# Shaping a minibinder against a PTS EIIA domain

## The starting interface

The starting design is a helical, 65-residue minibinder that rests its first and third helices against the target, a PTS EIIA type-2 domain-containing protein from Bacillota.

Target: MEPATESVYYDAVILNEMNSKEDIICYLADYLHHKGYVNDQYQSATLERESEYPTGLPTKPIGVAVPHSKPENVIKPAIIMGISKNLVEFSDMGNTKATVRVGIVFMLALQGENRHLNFLKNIVNFCKLESNVNKLYHVESKQAAFTIFRNEILGNNQE

Starting binder: GITEKEERYILRKFIRQYASGIDPEKPIFTPEEMKLFKKAYEKAKREKGVKTLKDLIDYALLEFL

A model of the two together, with the target as the first chain:
Amino acid sequence: MEPATESVYYDAVILNEMNSKEDIICYLADYLHHKGYVNDQYQSATLERESEYPTGLPTKPIGVAVPHSKPENVIKPAIIMGISKNLVEFSDMGNTKATVRVGIVFMLALQGENRHLNFLKNIVNFCKLESNVNKLYHVESKQAAFTIFRNEILGNNQE
Amino acid sequence: GITEKEERYILRKFIRQYASGIDPEKPIFTPEEMKLFKKAYEKAKREKGVKTLKDLIDYALLEFL
Repeated sequence: MEPATESVYYDAVILNEMNSKEDIICYLADYLHHKGYVNDQYQSATLERESEYPTGLPTKPIGVAVPHSKPENVIKPAIIMGISKNLVEFSDMGNTKATVRVGIVFMLALQGENRHLNFLKNIVNFCKLESNVNKLYHVESKQAAFTIFRNEILGNNQE
Repeated sequence: GITEKEERYILRKFIRQYASGIDPEKPIFTPEEMKLFKKAYEKAKREKGVKTLKDLIDYALLEFL
């Protein structure tokens, strides 16, 4: 059990049979909402932001996305990583007429600019290395996914 | 100056290059994009306390991703 204040809740889920970026965003947002981390407007706000400012990153061997919305819809800080067994198209963040086939989605529900920036930097720095993305995408269990996520992306506690 | 749309456009391309492994101190832009990029950088220096291209990538990640 993670502490409720100042600590960030982390989780990882394996996603099956996702057909669209909206399916993934809705699933992850509902997951956080059910657990009390985001309010009932977070899902729609995140969908709207993604349509307007896509977060698809053209990483290798598969793409990565980081959907999020404004901190006003965040009740308690959380990050949830979804690994989708079937690749799903997101719009490319730097070329909205192109798409990225995404297999890993990080949903960020965070408050505070320093915290938000630190996690974005950690995610991007991890994912720009193809071997890192390949390792993470091909994990065989939720527990393996969470271990990599916590230790190599999120923790950054100087260990 | 630079419009908010132009700033967002060029700084999001900057983020995309960074995520693809391109050195943020050596961005790859057309001459026209480089003009926009320089304007965005000068605006960030003036208004947001950005001092280096490494600061600029941090600012871009926070505000435009």

Along binder helix 1, Arg8, Arg12 and Ile15 cover a patch formed by target Tyr53 and Met93. Binder Arg16 makes a salt bridge with target Asp92, and binder Tyr18 meets target Val124 and Asn125. From helix 3, Asp58 and Leu61 lie against target Leu117 and Lys121, while the binder's terminal Leu65 reaches target Val66 and Met93.

All structures and binding outcomes here are computational estimates, and none has been measured. Each round mutates the working design, meaning the best binder so far.

## Helix 3 and target Leu117

Q: What does p.Leu61Ala, in helix 3, do?

A: The modelled interaction gets much weaker. Leucine lies against target Leu117 and Lys121, whereas alanine only grazes target Leu120 and Lys121. Binder Ile15 also loses contact with target Met93. Reduced hydrophobic packing is a likely cause.

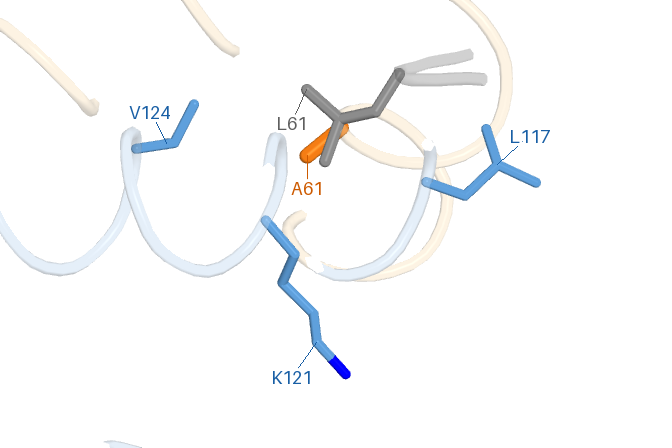
The p.Leu61Ala site, with the old side chain gray, the new one orange, and target Leu117, Lys121 and Val124 blue. Dashes in these pictures mark polar contacts in a single prediction; the discussion ignores those that don't recur across predictions.

Q: How does the neighboring p.Leu62Ile fare?

A: Predicted binding is about the same, so leucine stays. Isoleucine keeps the contact with target Glu113 and adds target His116 and Leu117, without evident benefit.

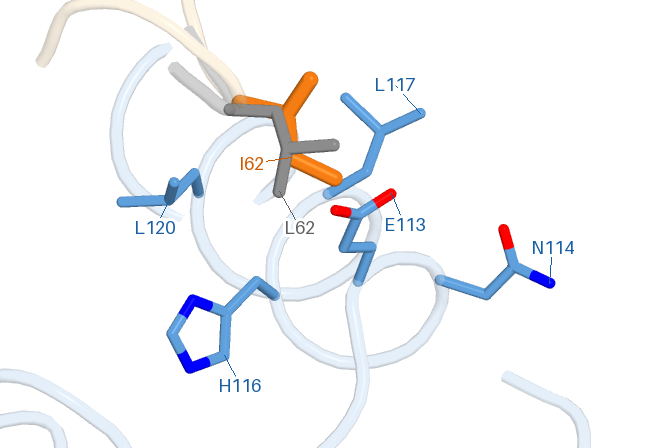
Mutation p.Leu62Ile beside target Glu113, His116 and Leu117.

## Helix 1 and the N-terminal loop

Q: What follows from p.Ser20Thr in helix 1?

A: The modelled interaction gets stronger, and Thr20 joins the working design. Serine hardly reaches target Pro58, but threonine settles against it. The added methyl group probably suits the nonpolar proline ring.

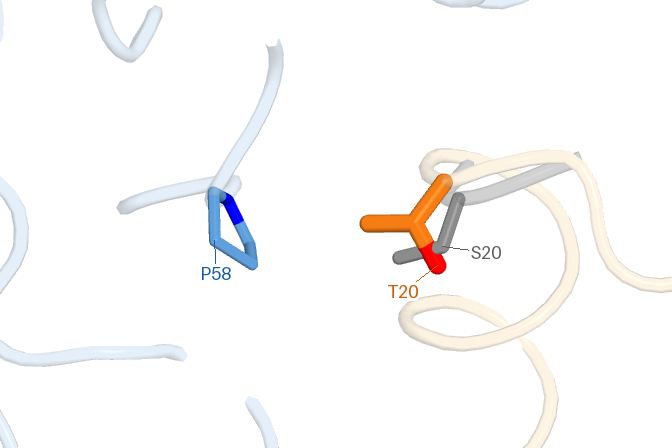
Mutation p.Ser20Thr beside target Pro58.

Q: What about p.Thr3Ser, in the N-terminal loop?

A: This leaves the modelled interaction essentially unchanged and is not kept. Neither residue has a lasting contact with the target.

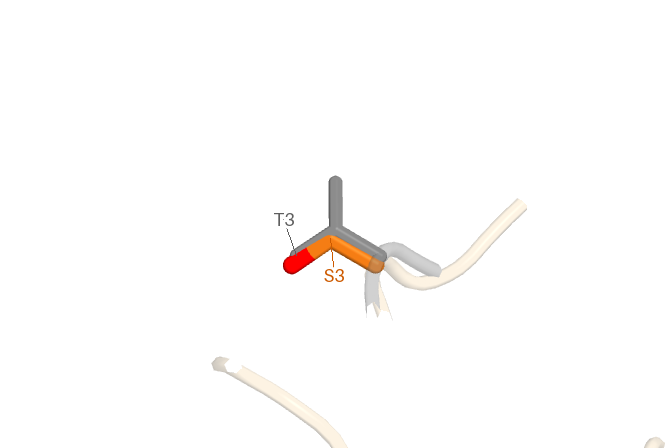
Mutation p.Thr3Ser, with no target residue near enough to draw.

Q: How do p.Lys13Gln and p.Ile15Val perform together on helix 1?

A: Predicted strength holds level, and neither is carried forward. Glutamine touches target Gly94 as lysine does, adding a hydrogen bond to its backbone. Valine, though smaller than isoleucine, still reaches target Met93.

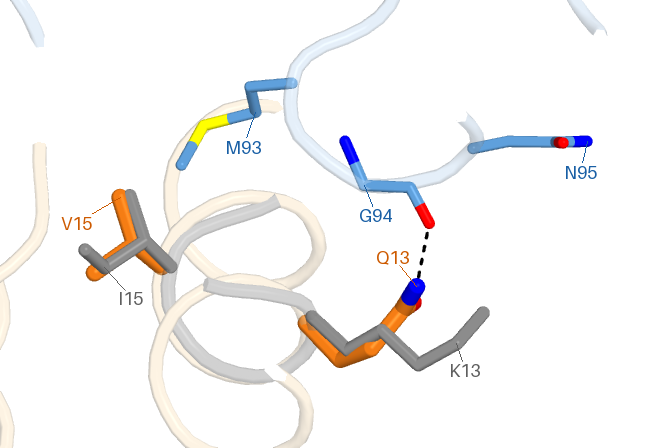
Mutations p.Lys13Gln and p.Ile15Val near target Met93, Gly94 and Asn95.

## Side chains along helices 1 and 3

Q: What happens when p.Leu61Tyr puts a ring on helix 3?

A: The modelled interaction weakens sharply. Tyrosine retains target Leu117 and Lys121 and adds target Val124, so the contacts alone do not explain the loss. Taken with alanine, the result suggests that this site prefers leucine's size and shape.

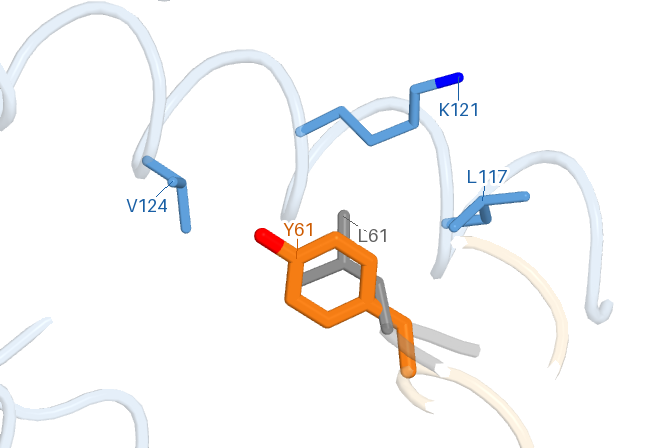
Mutation p.Leu61Tyr facing target Leu117, Lys121 and Val124.

Q: What is the effect of p.Leu11Met in helix 1?

A: A stronger modelled interaction results, and Met11 is kept alongside Thr20. Neither side chain touches the target consistently. Nearby, binder Arg12 trades a backbone hydrogen bond from target Met93 to target Tyr53, and farther off binder Leu65 gains target His68. The benefit may be indirect.

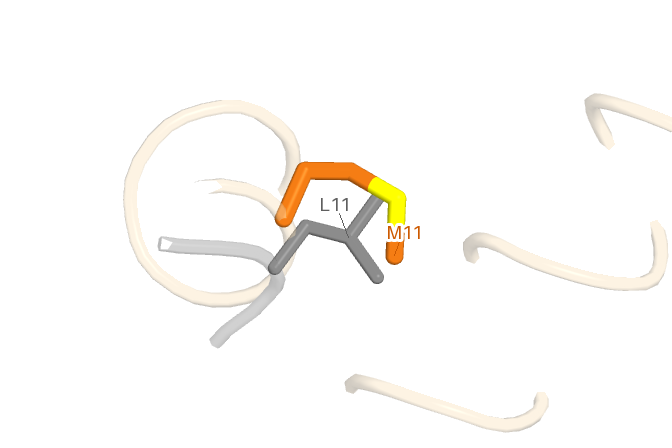
Mutation p.Leu11Met, with no target residue close enough to show.

Q: How does the design respond to p.Arg16Leu with p.Leu62His, one on each contact helix?

A: Predicted binding becomes far weaker. Binder Leu16 touches target Pro58, Met93 and Gly94 but lacks the salt bridge to target Asp92. Binder His62 loses the contact that leucine now makes with target Leu117, and the whole binder shifts. Neither mutation can be blamed separately.

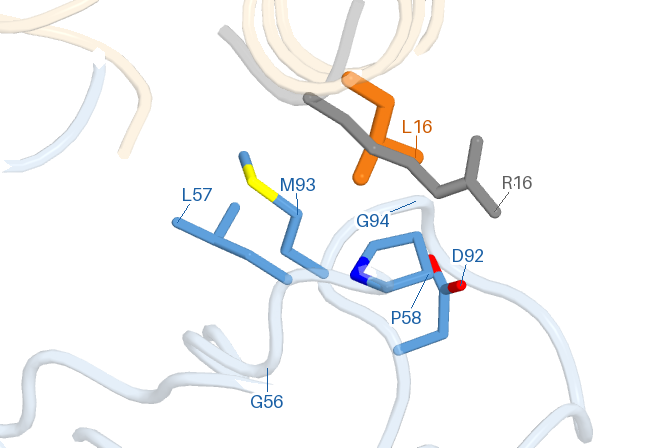
Mutation p.Arg16Leu among target Pro58, Asp92, Met93 and Gly94.

Q: What does p.Arg16Tyr do by itself?

A: It weakens the modelled interaction. Tyrosine keeps arginine's neighbors and adds target Met93, with a hydrogen bond to target Asp92 replacing the salt bridge. Binder Lys13 loses its hold on target Gly94, so the ring may fit awkwardly against this loop.

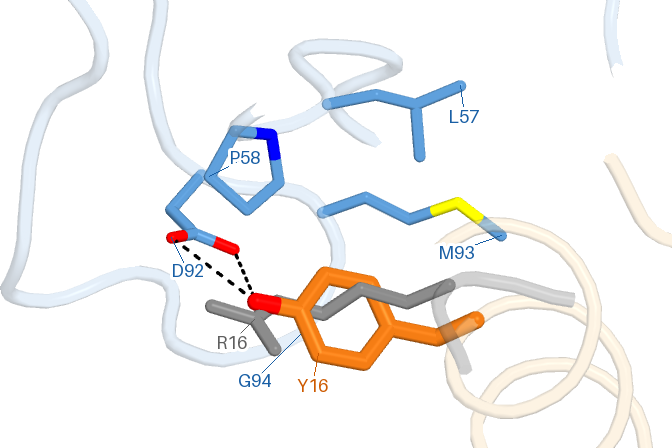
Mutation p.Arg16Tyr near target Pro58, Asp92, Met93 and Gly94.

Q: And p.Tyr59Phe, which removes a hydroxyl from helix 3?

A: There is little change in predicted binding, and tyrosine remains. Neither ring engages the target steadily, although binder Leu61 swaps target Leu117 for Lys121.

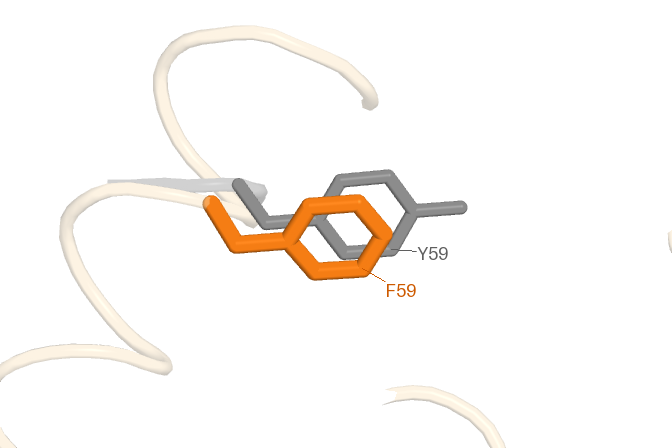
Mutation p.Tyr59Phe, with no target residue within drawing range.

Q: What comes of pairing p.Tyr9Glu with p.Ile15Trp on helix 1?

A: The modelled interaction gets weaker. Binder position 9 has no stable target contact either way. Tryptophan keeps target Met93 and extends to target Val124, while binder Lys13 loses its hydrogen bond to target Gly94. Added bulk could be responsible, but so could the new charge.

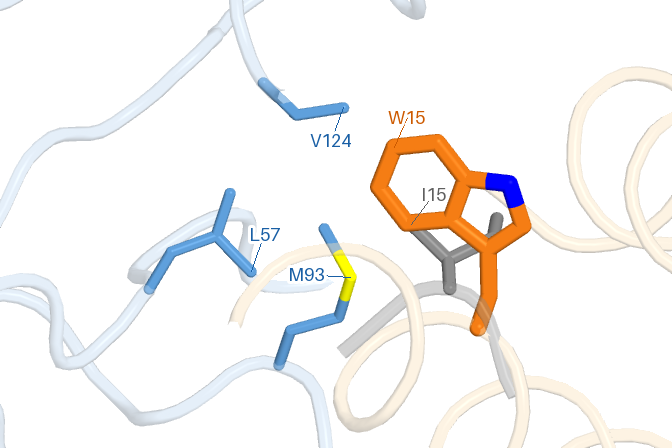
Mutation p.Ile15Trp among target Leu57, Met93 and Val124.

Q: How does p.Thr20Asn, on the same helix, compare?

A: The predicted interaction is much weaker. Asparagine still lies against target Pro58, so touching the proline is not sufficient. Its polar amide plausibly matches the ring less well than threonine's methyl group does.

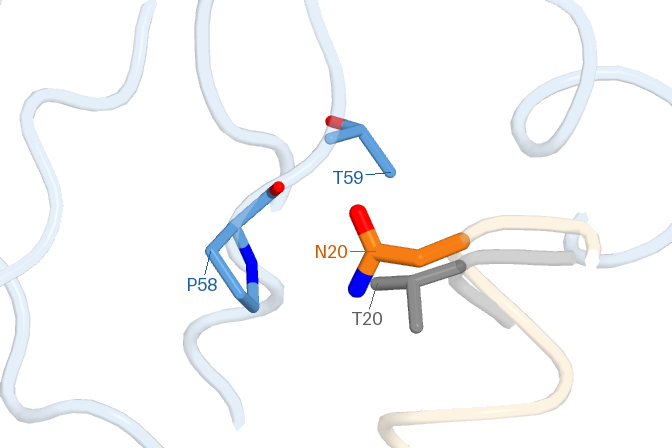
Mutation p.Thr20Asn beside target Pro58 and Thr59.

Q: What results when p.Leu62Asp adds a charge to helix 3?

A: Modelled binding weakens. Aspartate gives up leucine's contact with target Leu117 and only brushes target Arg115. Since isoleucine is tolerated here, the site seems to prefer a hydrophobic side chain.

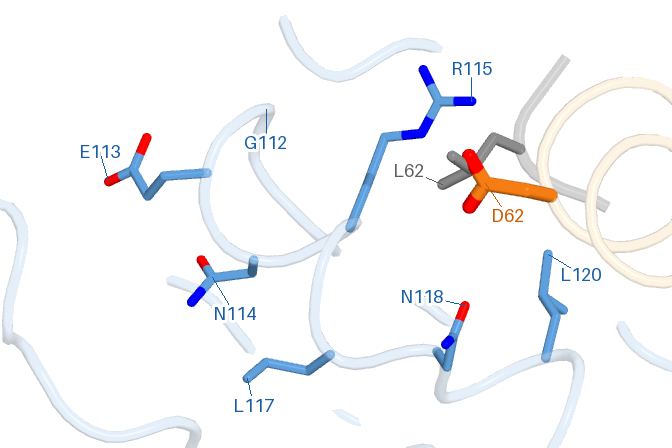
Mutation p.Leu62Asp near target Glu113, Arg115 and Leu117.

Q: Back on helix 1, what does p.Arg16Phe bring?

A: A large drop in modelled strength follows. Phenylalanine touches the same target residues as tyrosine but cannot hydrogen-bond to target Asp92, which may explain the greater loss. Binder Lys13 again lets go of target Gly94, and binder Arg12 loses target Met93.

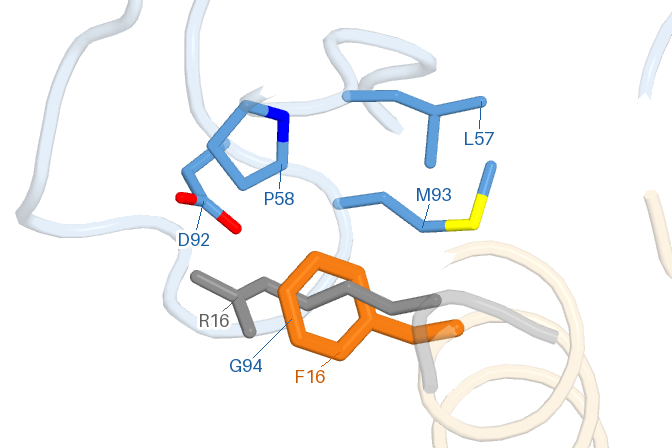
Mutation p.Arg16Phe near target Pro58, Asp92, Met93 and Gly94.

Q: What happens when p.Tyr18Arg on helix 1 accompanies p.Leu62Asp?

A: The modelled interaction gets far weaker. Arginine preserves tyrosine's contact with target Val124 and its hydrogen bond to target Asn125, but brings positive charge close to target Lys128. Binder Asp62 has no lasting contact. Because p.Leu62Asp alone costs less, arginine probably adds to the loss, perhaps through repulsion.

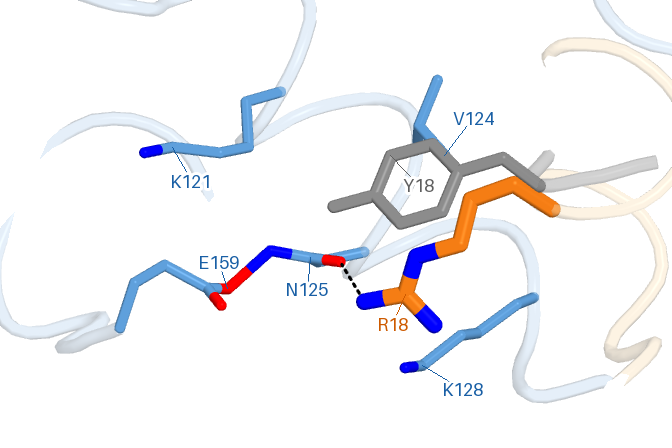
Mutation p.Tyr18Arg facing target Val124, Asn125 and Lys128.

## Between target Pro58 and Met93

Q: How does a round combining p.Arg16Val on helix 1 and p.Lys39Arg on helix 2 turn out?

A: The modelled interaction strengthens, and both mutations enter the working design. Valine rests against target Pro58 and Met93 with no salt bridge, while binder position 39 makes no steady target contact before or after. A compact, branched residue may suit these loops, though the round does not isolate valine's contribution.

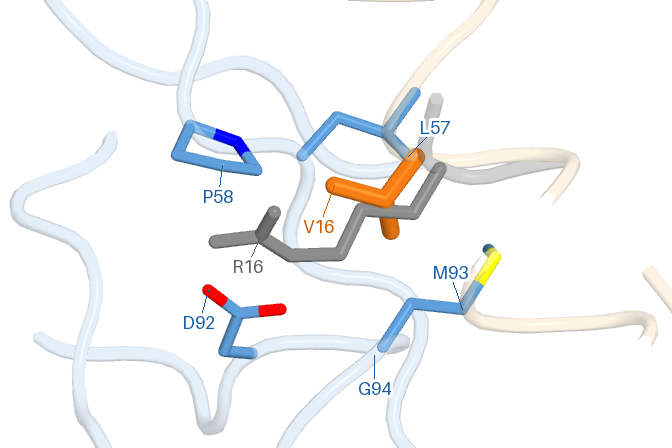
Mutation p.Arg16Val among target Pro58, Asp92 and Met93.

Q: What does p.Val16Thr change?

A: Predicted binding stays much the same, so valine is retained. The similarly shaped threonine keeps target Pro58, exchanges target Met93 for Leu57 and Gly94, and hydrogen-bonds to that glycine's backbone. Shape may matter more than polarity here.

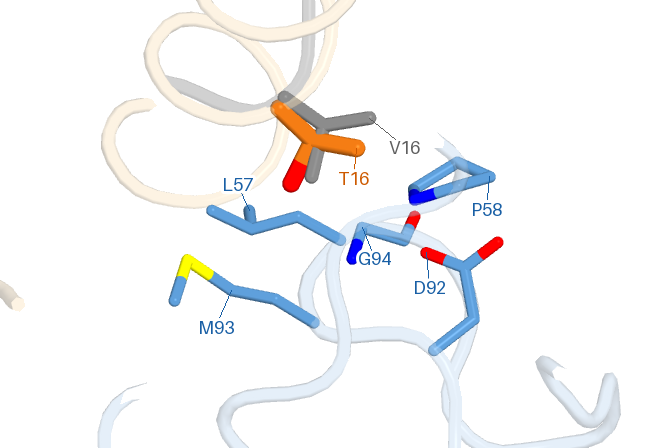
Mutation p.Val16Thr near target Leu57, Pro58, Met93 and Gly94.

## The whole interface

The best design overall carries p.Leu11Met, p.Arg16Val, p.Ser20Thr and p.Lys39Arg. Its modelled interaction is much stronger than the starting design's, and its interface is predicted with confidence.

Final binder: GITEKEERYIMRKFIVQYATGIDPEKPIFTPEEMKLFKRAYEKAKREKGVKTLKDLIDYALLEFL

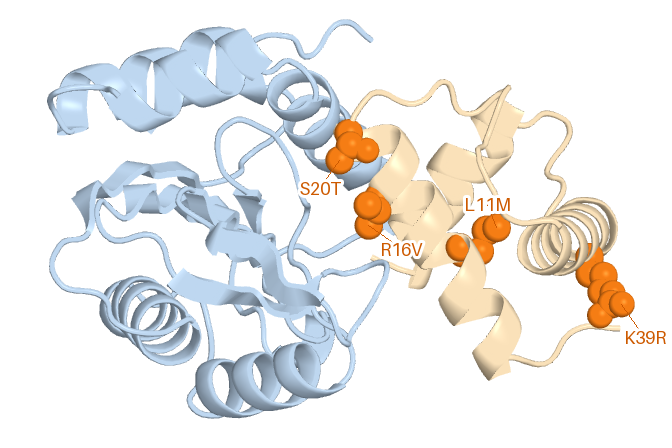
The final complex, with the target pale blue, the binder pale orange, and side chains that differ from the start as orange spheres.

On binder helix 1, the predictions favor small, branched side chains beside target Pro58: threonine at 20, and valine or threonine at 16, where the salt bridge appears dispensable. They also favor keeping a modest aliphatic residue at 15 against target Met93, tyrosine at 18 against target Val124 and Asn125, and methionine at 11 despite its lack of steady contact.

On helix 3, they favor leucine at 61 and leucine or isoleucine at 62, facing target Leu117. Binder Arg8, Arg12, Asp58 and Leu65 also carry contacts, but their alternatives are untested.

The predictions argue against aromatic rings at binder position 16, asparagine at 20, alanine or tyrosine at 61, and aspartate at 62. Tryptophan at 15 and arginine at 18 also look unfavorable, with less certainty because each appears only alongside another mutation.